# Nanobody loops against a MoaD/ThiS family protein

The starting design was a nanobody of 121 residues, a single antibody domain that normally binds through three loops, CDR1, CDR2 and CDR3. Its target was a MoaD/ThiS family protein from a Thermoproteota archaeon; proteins of this family are small sulfur carriers with a ubiquitin-like fold. Every structure and every change in binding described here was computed, and none was measured.

Target: MKVRFKLFSIFREEAGASEVVVQIPEGSTILDAVKELARVKPRLKKRLLNGDGTLKRGFHLMRDQRWPKPDEKVRDGDLIVIFPPVGGG

Starting nanobody: QVQLVESGGGLVQAGGSLRLSCTASGYLDSYYGPAWYRQAPGKERELVAAIYGGHYIDYADSVKGRFTISRDNTKNTVSLQMDSLKPEDTAVYYCNAAKREGDDFDDEEFWGQGTQVTVSS

Residues are numbered straight along each chain, not by an antibody scheme. The starting design had no reliable modelled placement on the target, so its contacts could not be read. It was the first baseline; each trial was compared with the baseline of its moment, and replaced it only if predicted affinity rose.

## The three loops of the binder

Trial 1 made two edits in CDR3, leucine in place of Arg100 and glycine in place of Phe105. What either old residue touched was unknown. Predicted affinity fell, and the baseline stayed. The variant had no trustworthy placement either, so the contacts offer no reason.

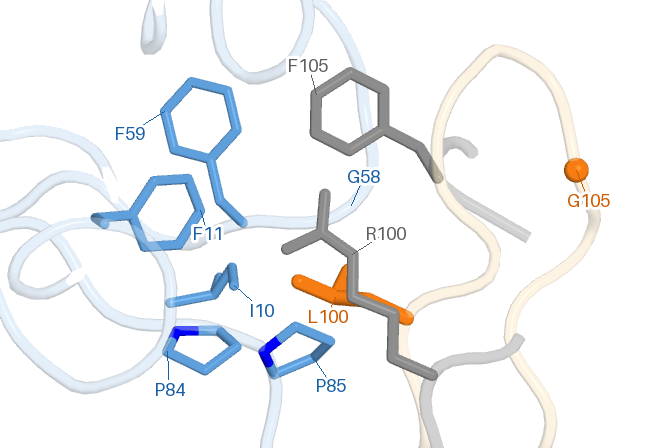
Leucine in place of Arg100 and glycine in place of Phe105 (new side chains orange, old ones gray), near the target's Phe11, Phe59 and Pro84 (blue). Only one of the repeated predictions is pictured each time, with dashes for its possible hydrogen bonds; some don't hold up in repeat predictions, and the text doesn't count them.

Trial 2 paired phenylalanine in place of Tyr31, in CDR1, with glycine in place of Tyr56, in CDR2. The first edit removed only a hydroxyl, the second a whole aromatic side chain. Again predicted affinity fell and the baseline was kept. With no dependable pose before or after, the cause stayed open.

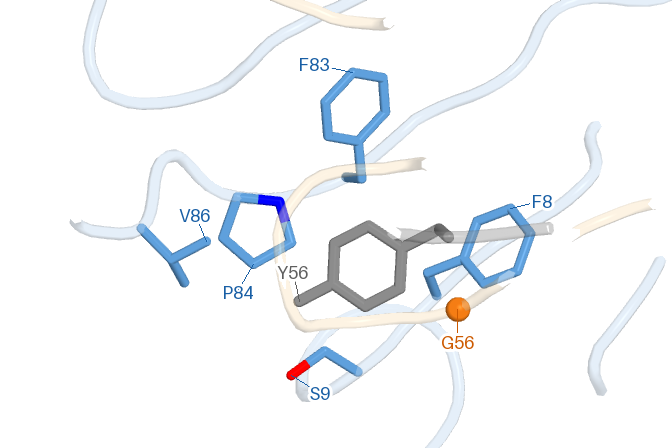
Glycine in place of Tyr56, near the target's Phe8, Phe83 and Pro84.

Trial 3 was a single edit in CDR2, leucine in place of Asp58, whose old contacts were likewise unknown. Predicted affinity rose, and Leu58 was carried forward. The complex now had a readable pose, with Leu58 resting against the target's Lys6. A plausible reason is that leucine can cover the carbon chain of a lysine, though the earlier lack of a pose prevents a direct comparison.

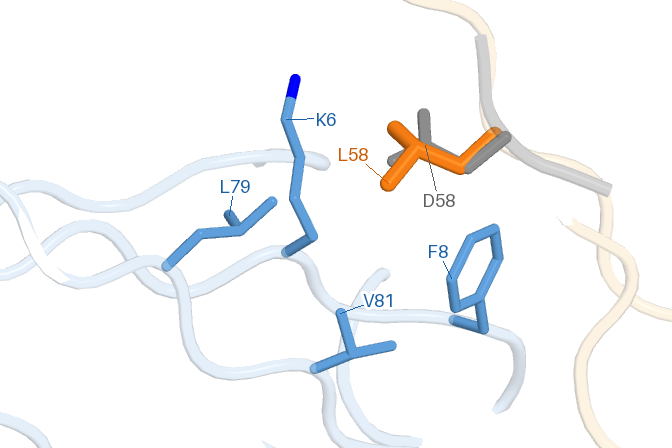
Leucine in place of Asp58, near the target's Lys6, Phe8, Leu79 and Val81.

## The stretch from Gln65 to Pro70

Trial 4 put aspartate in place of Ala35, in CDR1, and tryptophan in place of Ala98, in CDR3. Ala35 had lain against the target's Gln65, and Ala98 had just grazed it. Predicted affinity fell sharply, the reliable pose was lost, and the baseline stood. Both edits enlarged a small residue beside Gln65, so crowding is a likely reason, but the trial cannot say which edit mattered more.

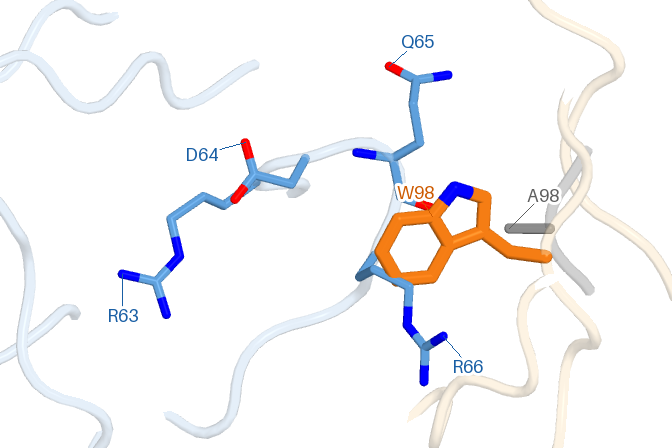
Tryptophan in place of Ala98, near the target's Asp64, Gln65 and Arg66.

Trial 5 changed CDR3 twice, with asparagine in place of Phe105 and lysine in place of Asp107. Phe105 had covered the target's Pro68, Lys69 and Pro70. Asp107 had formed a salt bridge with Arg66, while its side chain hydrogen-bonded to the backbone of Trp67 and its own backbone to Arg66. Predicted affinity held level, so neither edit was kept. Asn105 found no lasting contact, Lys107 set a positive charge near Arg66, and the salt bridge from the binder's Glu109 to Arg66 also disappeared. Such losses would be expected to cost something; the pose shifted, but the contacts do not show what made up for them.

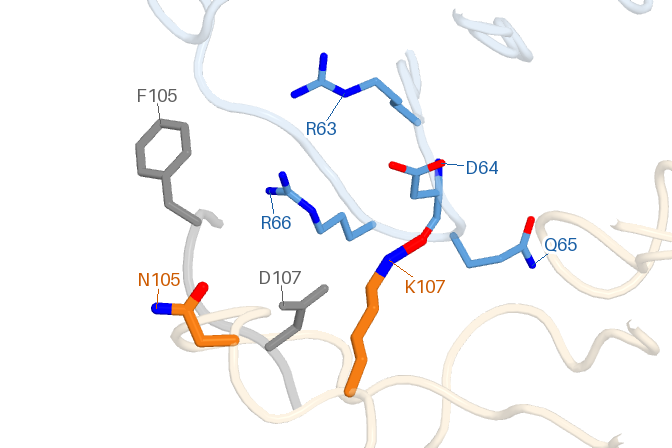
Lysine in place of Asp107 and asparagine in place of Phe105, near the target's Gln65 and Arg66.

## The two CDR2 tyrosines

Trial 6 replaced both tyrosines with basic residues, arginine in place of Tyr52 and lysine in place of Tyr56. Tyr52 had sat against the target's Met62, Gln65, Val81 and Phe83 and hydrogen-bonded to Gln65; Tyr56 had nestled among Phe8, Ser9, Phe83 and Pro84. There was a large fall in predicted affinity, and the baseline was unchanged. No reliable pose remained. Positive charges probably suited this largely greasy surface poorly, though the two edits were not separated.

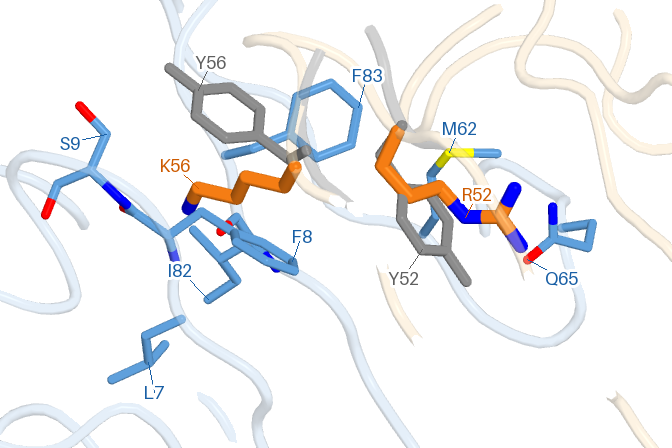
Arginine in place of Tyr52 and lysine in place of Tyr56, near the target's Phe8, Met62, Gln65 and Phe83.

Trial 7 combined lysine in place of Tyr52 with isoleucine in place of Leu58. Tyr52 held the contacts just described, and Leu58 still lay against Lys6. Predicted affinity dropped a long way, and both old residues stayed. The placement was lost once more. Isoleucine is close to leucine in size and greasiness, so the lysine is the likelier culprit, but this is unproven.

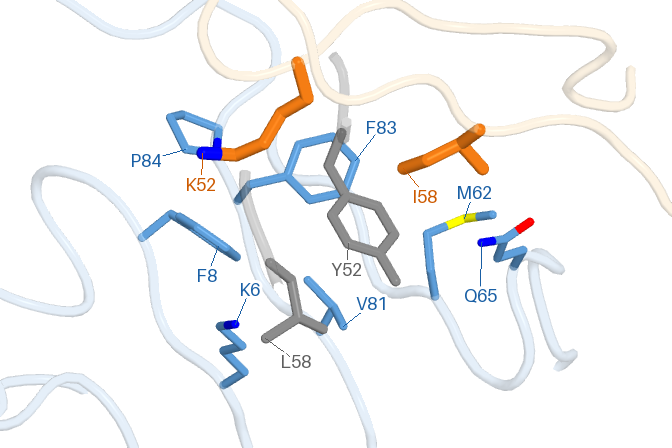
Lysine in place of Tyr52 and isoleucine in place of Leu58, near the target's Lys6, Met62, Gln65 and Phe83.

## CDR3 opposite Arg57

Trial 8 tested leucine in place of Asp104, which had formed a salt bridge with the target's Arg57. No real change in predicted affinity followed, and Asp104 remained. Leu104 made no steady contact. The hydrogen bond from the backbone of Gly33 to Gln65 went too, as did the contacts of Asp107 with the side chains of Arg66 and Trp67. The salt bridge was apparently worth little in the model.

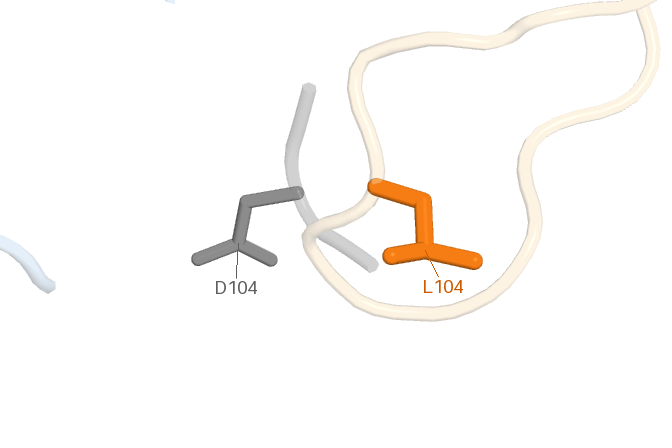
Leucine in place of Asp104, with no target residue close enough to be drawn.

Trial 9 returned to that position with tryptophan in place of Asp104, alongside leucine in place of Pro34 in CDR1. Asp104 again started from its salt bridge with Arg57, while Pro34 had no steady contact. Predicted affinity rose, and both edits joined the baseline. Trp104 now lay against Arg57, and Leu34 brushed Gln65. Asn96 gained a hydrogen bond to Gln65 and Ala98 settled against it, whereas Gly33 and Asp107 lost some contacts. A broad aromatic ring can cover an arginine side chain, which may have helped, but the share of each edit is unknown.

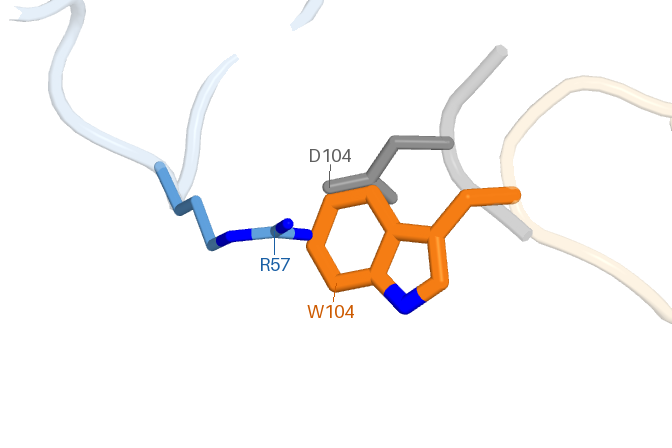
Tryptophan in place of Asp104, near the target's Arg57.

## The Phe8 and Phe83 patch, and CDR3 beside Trp67

Trial 10 made leucine in place of Tyr56 and threonine in place of Glu109. Tyr56 had touched Phe8, Ser9, Phe83 and Pro84; Glu109 had formed a salt bridge with Arg66. Predicted affinity fell, leaving the baseline as it was. Leu56 kept to Phe8 and Phe83 but lost Ser9 and Pro84, and Thr109 only skimmed Gln65 and Arg66. Tyr32 also let go of His60, and Trp104 of Arg57. The smaller leucine and the missing charge at 109 could each have contributed.

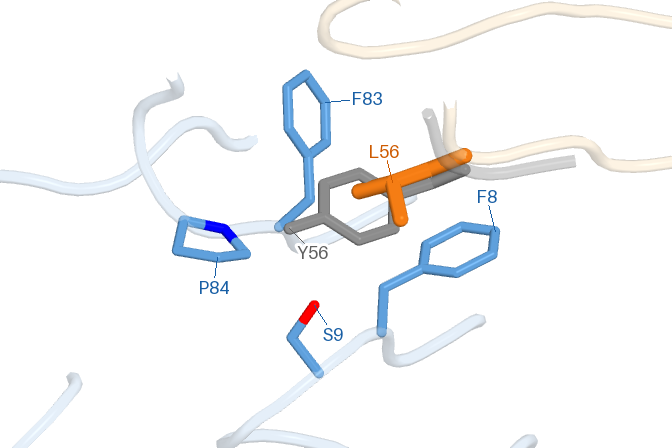
Leucine in place of Tyr56, near the target's Phe8, Ser9, Phe83 and Pro84.

Trial 11 placed aspartate in place of the same Tyr56 and glutamate in place of Asp107, which had rested against Trp67. The result was a steep fall in predicted affinity, with no dependable pose, and neither edit was kept. Since glutamate preserved the charge at 107, the new charge facing Phe8 and Phe83 is the stronger suspect.

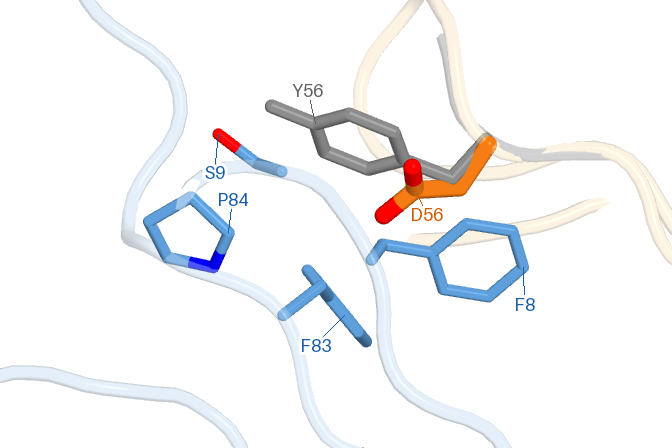
Aspartate in place of Tyr56, near the target's Phe8, Ser9, Phe83 and Pro84.

Trial 12 was proline in place of Arg100, a CDR3 residue lying against Trp67. Predicted affinity fell, and Arg100 stayed. Yet Pro100 also met Trp67, Gly33 and Asp107 gained contacts with Gln65, Arg66 and Trp67, and only the contact of Tyr52 with Gln65 was lost. The contacts do not explain the fall.

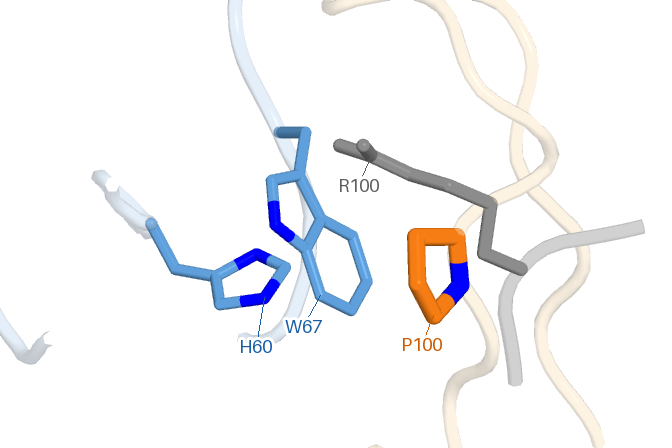
Proline in place of Arg100, near the target's His60 and Trp67.

Trial 13 joined glutamate in place of Tyr56 to arginine in place of Lys99, which had just reached Trp67. Tyr56 still held its place by the two phenylalanines. Predicted affinity fell heavily, the pose became unreliable, and the baseline was retained. Arginine kept the positive charge at 99, so the acid at 56 again looks the likelier problem, without proof.

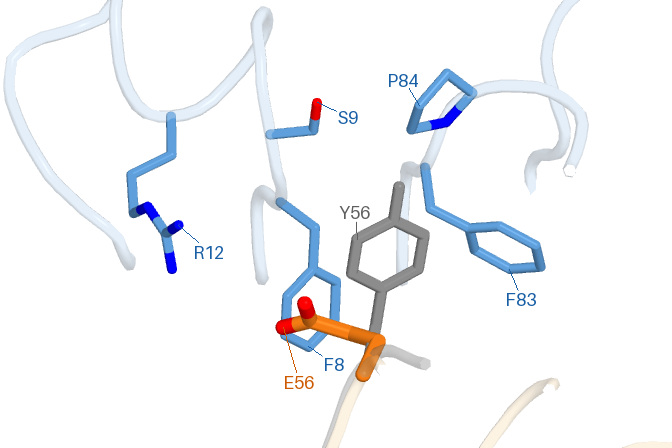
Glutamate in place of Tyr56, near the target's Phe8, Ser9, Phe83 and Pro84.

Trial 14 tried phenylalanine in place of Tyr52 and tyrosine in place of Gly53. Tyr52 had touched Met62, Gln65, Val81 and Phe83 and hydrogen-bonded to Gln65; Gly53 had skirted Phe83 and Val86. Predicted affinity was far lower, no trustworthy pose was left, and both old residues stayed. Either the lost hydroxyl or the added bulk at 53 may be to blame.

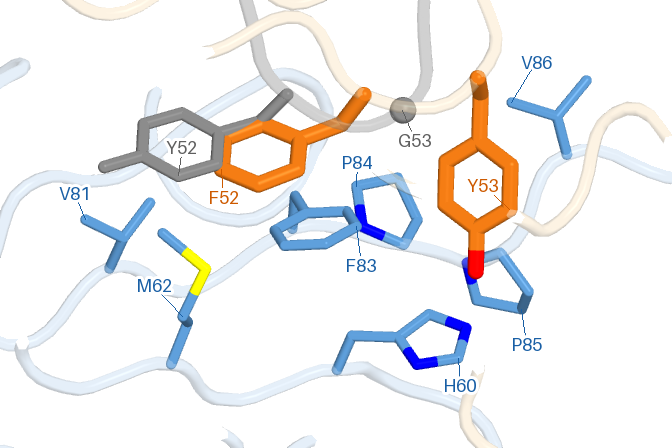
Phenylalanine in place of Tyr52 and tyrosine in place of Gly53, near the target's Met62, Val81, Phe83 and Val86.

## Around Gln65

Trial 15 set tyrosine in place of Gly33, a CDR1 residue that had only grazed Gln65. Predicted affinity fell, so the glycine was kept. Tyr33 did reach Met62, Asp64 and Gln65, and Phe105 and Glu109 gained contacts. But Tyr37 lost its hold on Gln65, and Tyr52 lost both its contact and its hydrogen bond there. The large ring probably displaced these neighbors.

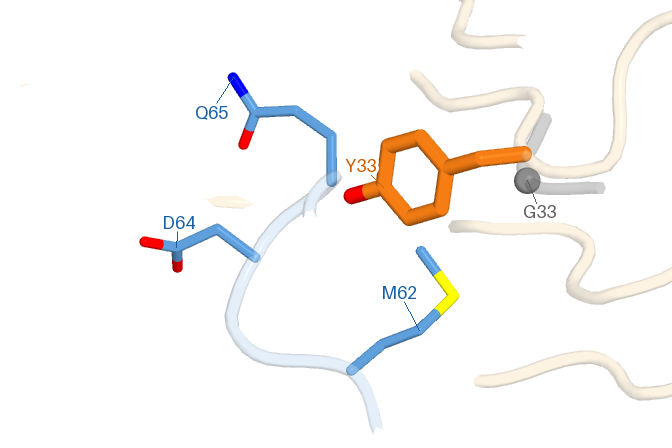
Tyrosine in place of Gly33, near the target's Met62, Asp64 and Gln65.

Trial 16 had one edit, asparagine in place of Glu109, which had held a salt bridge with Arg66. Predicted affinity rose, and Asn109 entered the baseline. Its side chain hydrogen-bonded to the backbone of Gln65 and lay against that residue. Tyr32 reached Val86, the backbone of Gly33 bonded to Gln65, and Asp107 touched Arg66, while Tyr52 lost its contact with Gln65. A neutral, polar amide seems to have suited this spot better than an acid.

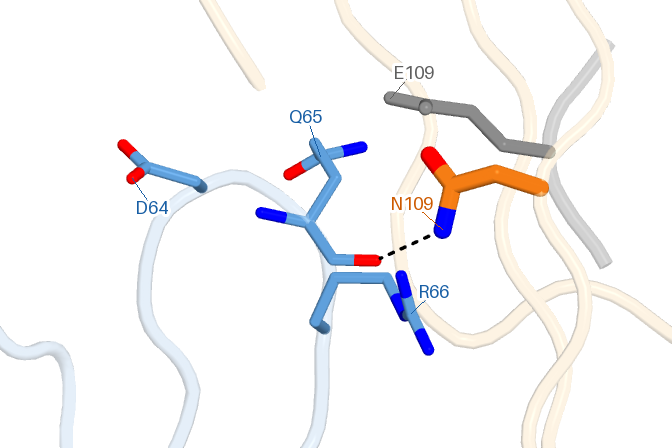
Asparagine in place of Glu109, near the target's Asp64, Gln65 and Arg66.

## CDR1, the CDR3 tip and the CDR2 patch

Trial 17 combined alanine in place of Gly33 with glycine in place of Phe105. The backbone of Gly33 had hydrogen-bonded to Gln65, and Phe105 had covered Lys69 and Pro70. Predicted affinity rose, and both edits were carried forward. Ala33 kept that backbone bond and added contact with Met62. Gly105 formed a backbone-to-backbone hydrogen bond with Trp67, and Trp104 gained Leu61 and Trp67, though Tyr32 lost Trp67. Removing the bulk of Phe105 may have given Trp104 more room; the edits were not tested apart.

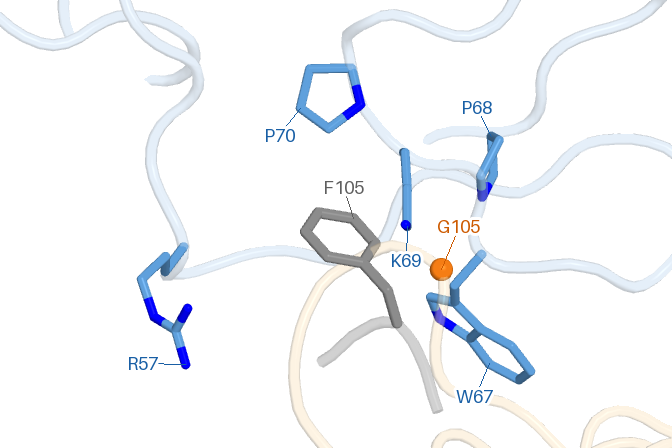
Glycine in place of Phe105, near the target's Trp67, Pro68, Lys69 and Pro70.

Trial 18 put glycine in place of Tyr56 and leucine in place of Arg100. Tyr56 still contacted Phe8, Ser9, Phe83 and Pro84, and Arg100 lay against Trp67. Predicted affinity fell sharply, the reliable pose vanished, and the baseline held. Glycine has no side chain to fill the place of the tyrosine, a likely part of the loss, but the change at 100 may have added to it.

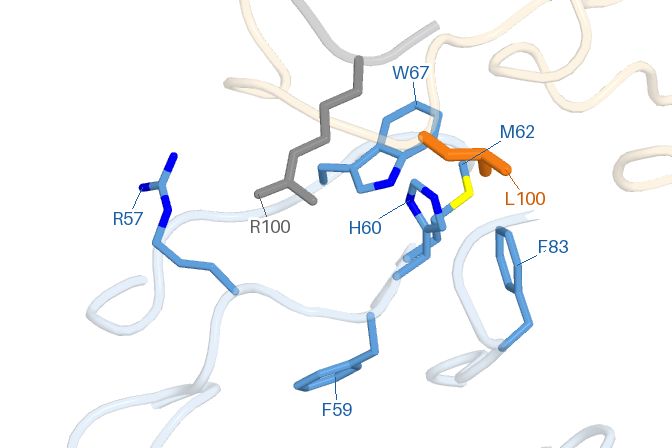
Leucine in place of Arg100, near the target's Arg57, His60 and Trp67.

## The final design

The overall best was the design from trial 17, carrying Ala33, Leu34, Leu58, Trp104, Gly105 and Asn109. Its predicted affinity was far above that of the start, and its modelled interface was confident.

Final nanobody: QVQLVESGGGLVQAGGSLRLSCTASGYLDSYYALAWYRQAPGKERELVAAIYGGHYILYADSVKGRFTISRDNTKNTVSLQMDSLKPEDTAVYYCNAAKREGDWGDDENFWGQGTQVTVSS

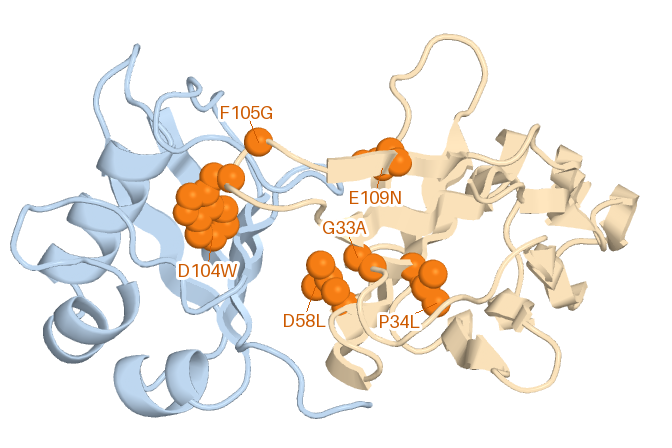
The whole final complex, with the target in pale blue, the binder in pale orange and the side chains that differ from the start as orange spheres.

## What this target wants from a binder

The predictions favored aromatic side chains in CDR2. Tyr56 faced Phe8, Ser9, Phe83 and Pro84, and every replacement tried there came with a fall, always alongside another edit. Tyr52, against Met62, Val81 and Phe83, showed the same pattern. Charged residues at either position are best avoided. Leu58 suited Lys6.

Around Gln65, small residues were favored: alanine at 33, 35 and 98. Tyrosine at 33 lowered predicted affinity on its own, while the evidence against bulk at 98 came from a paired trial. Asn109, bonding to the backbone of Gln65, was preferred to glutamate.

In CDR3, the predictions favored a broad aromatic at 104, where Trp104 finally met Leu55, Phe59, His60, Leu61, Trp67 and Pro70, with glycine beside it at 105. Arg100, against Trp67, was better kept, since proline alone lowered predicted affinity. Asp107 matched the charge of Arg66, but its worth is less certain, because lysine there, paired with asparagine at 105, left predicted affinity unchanged.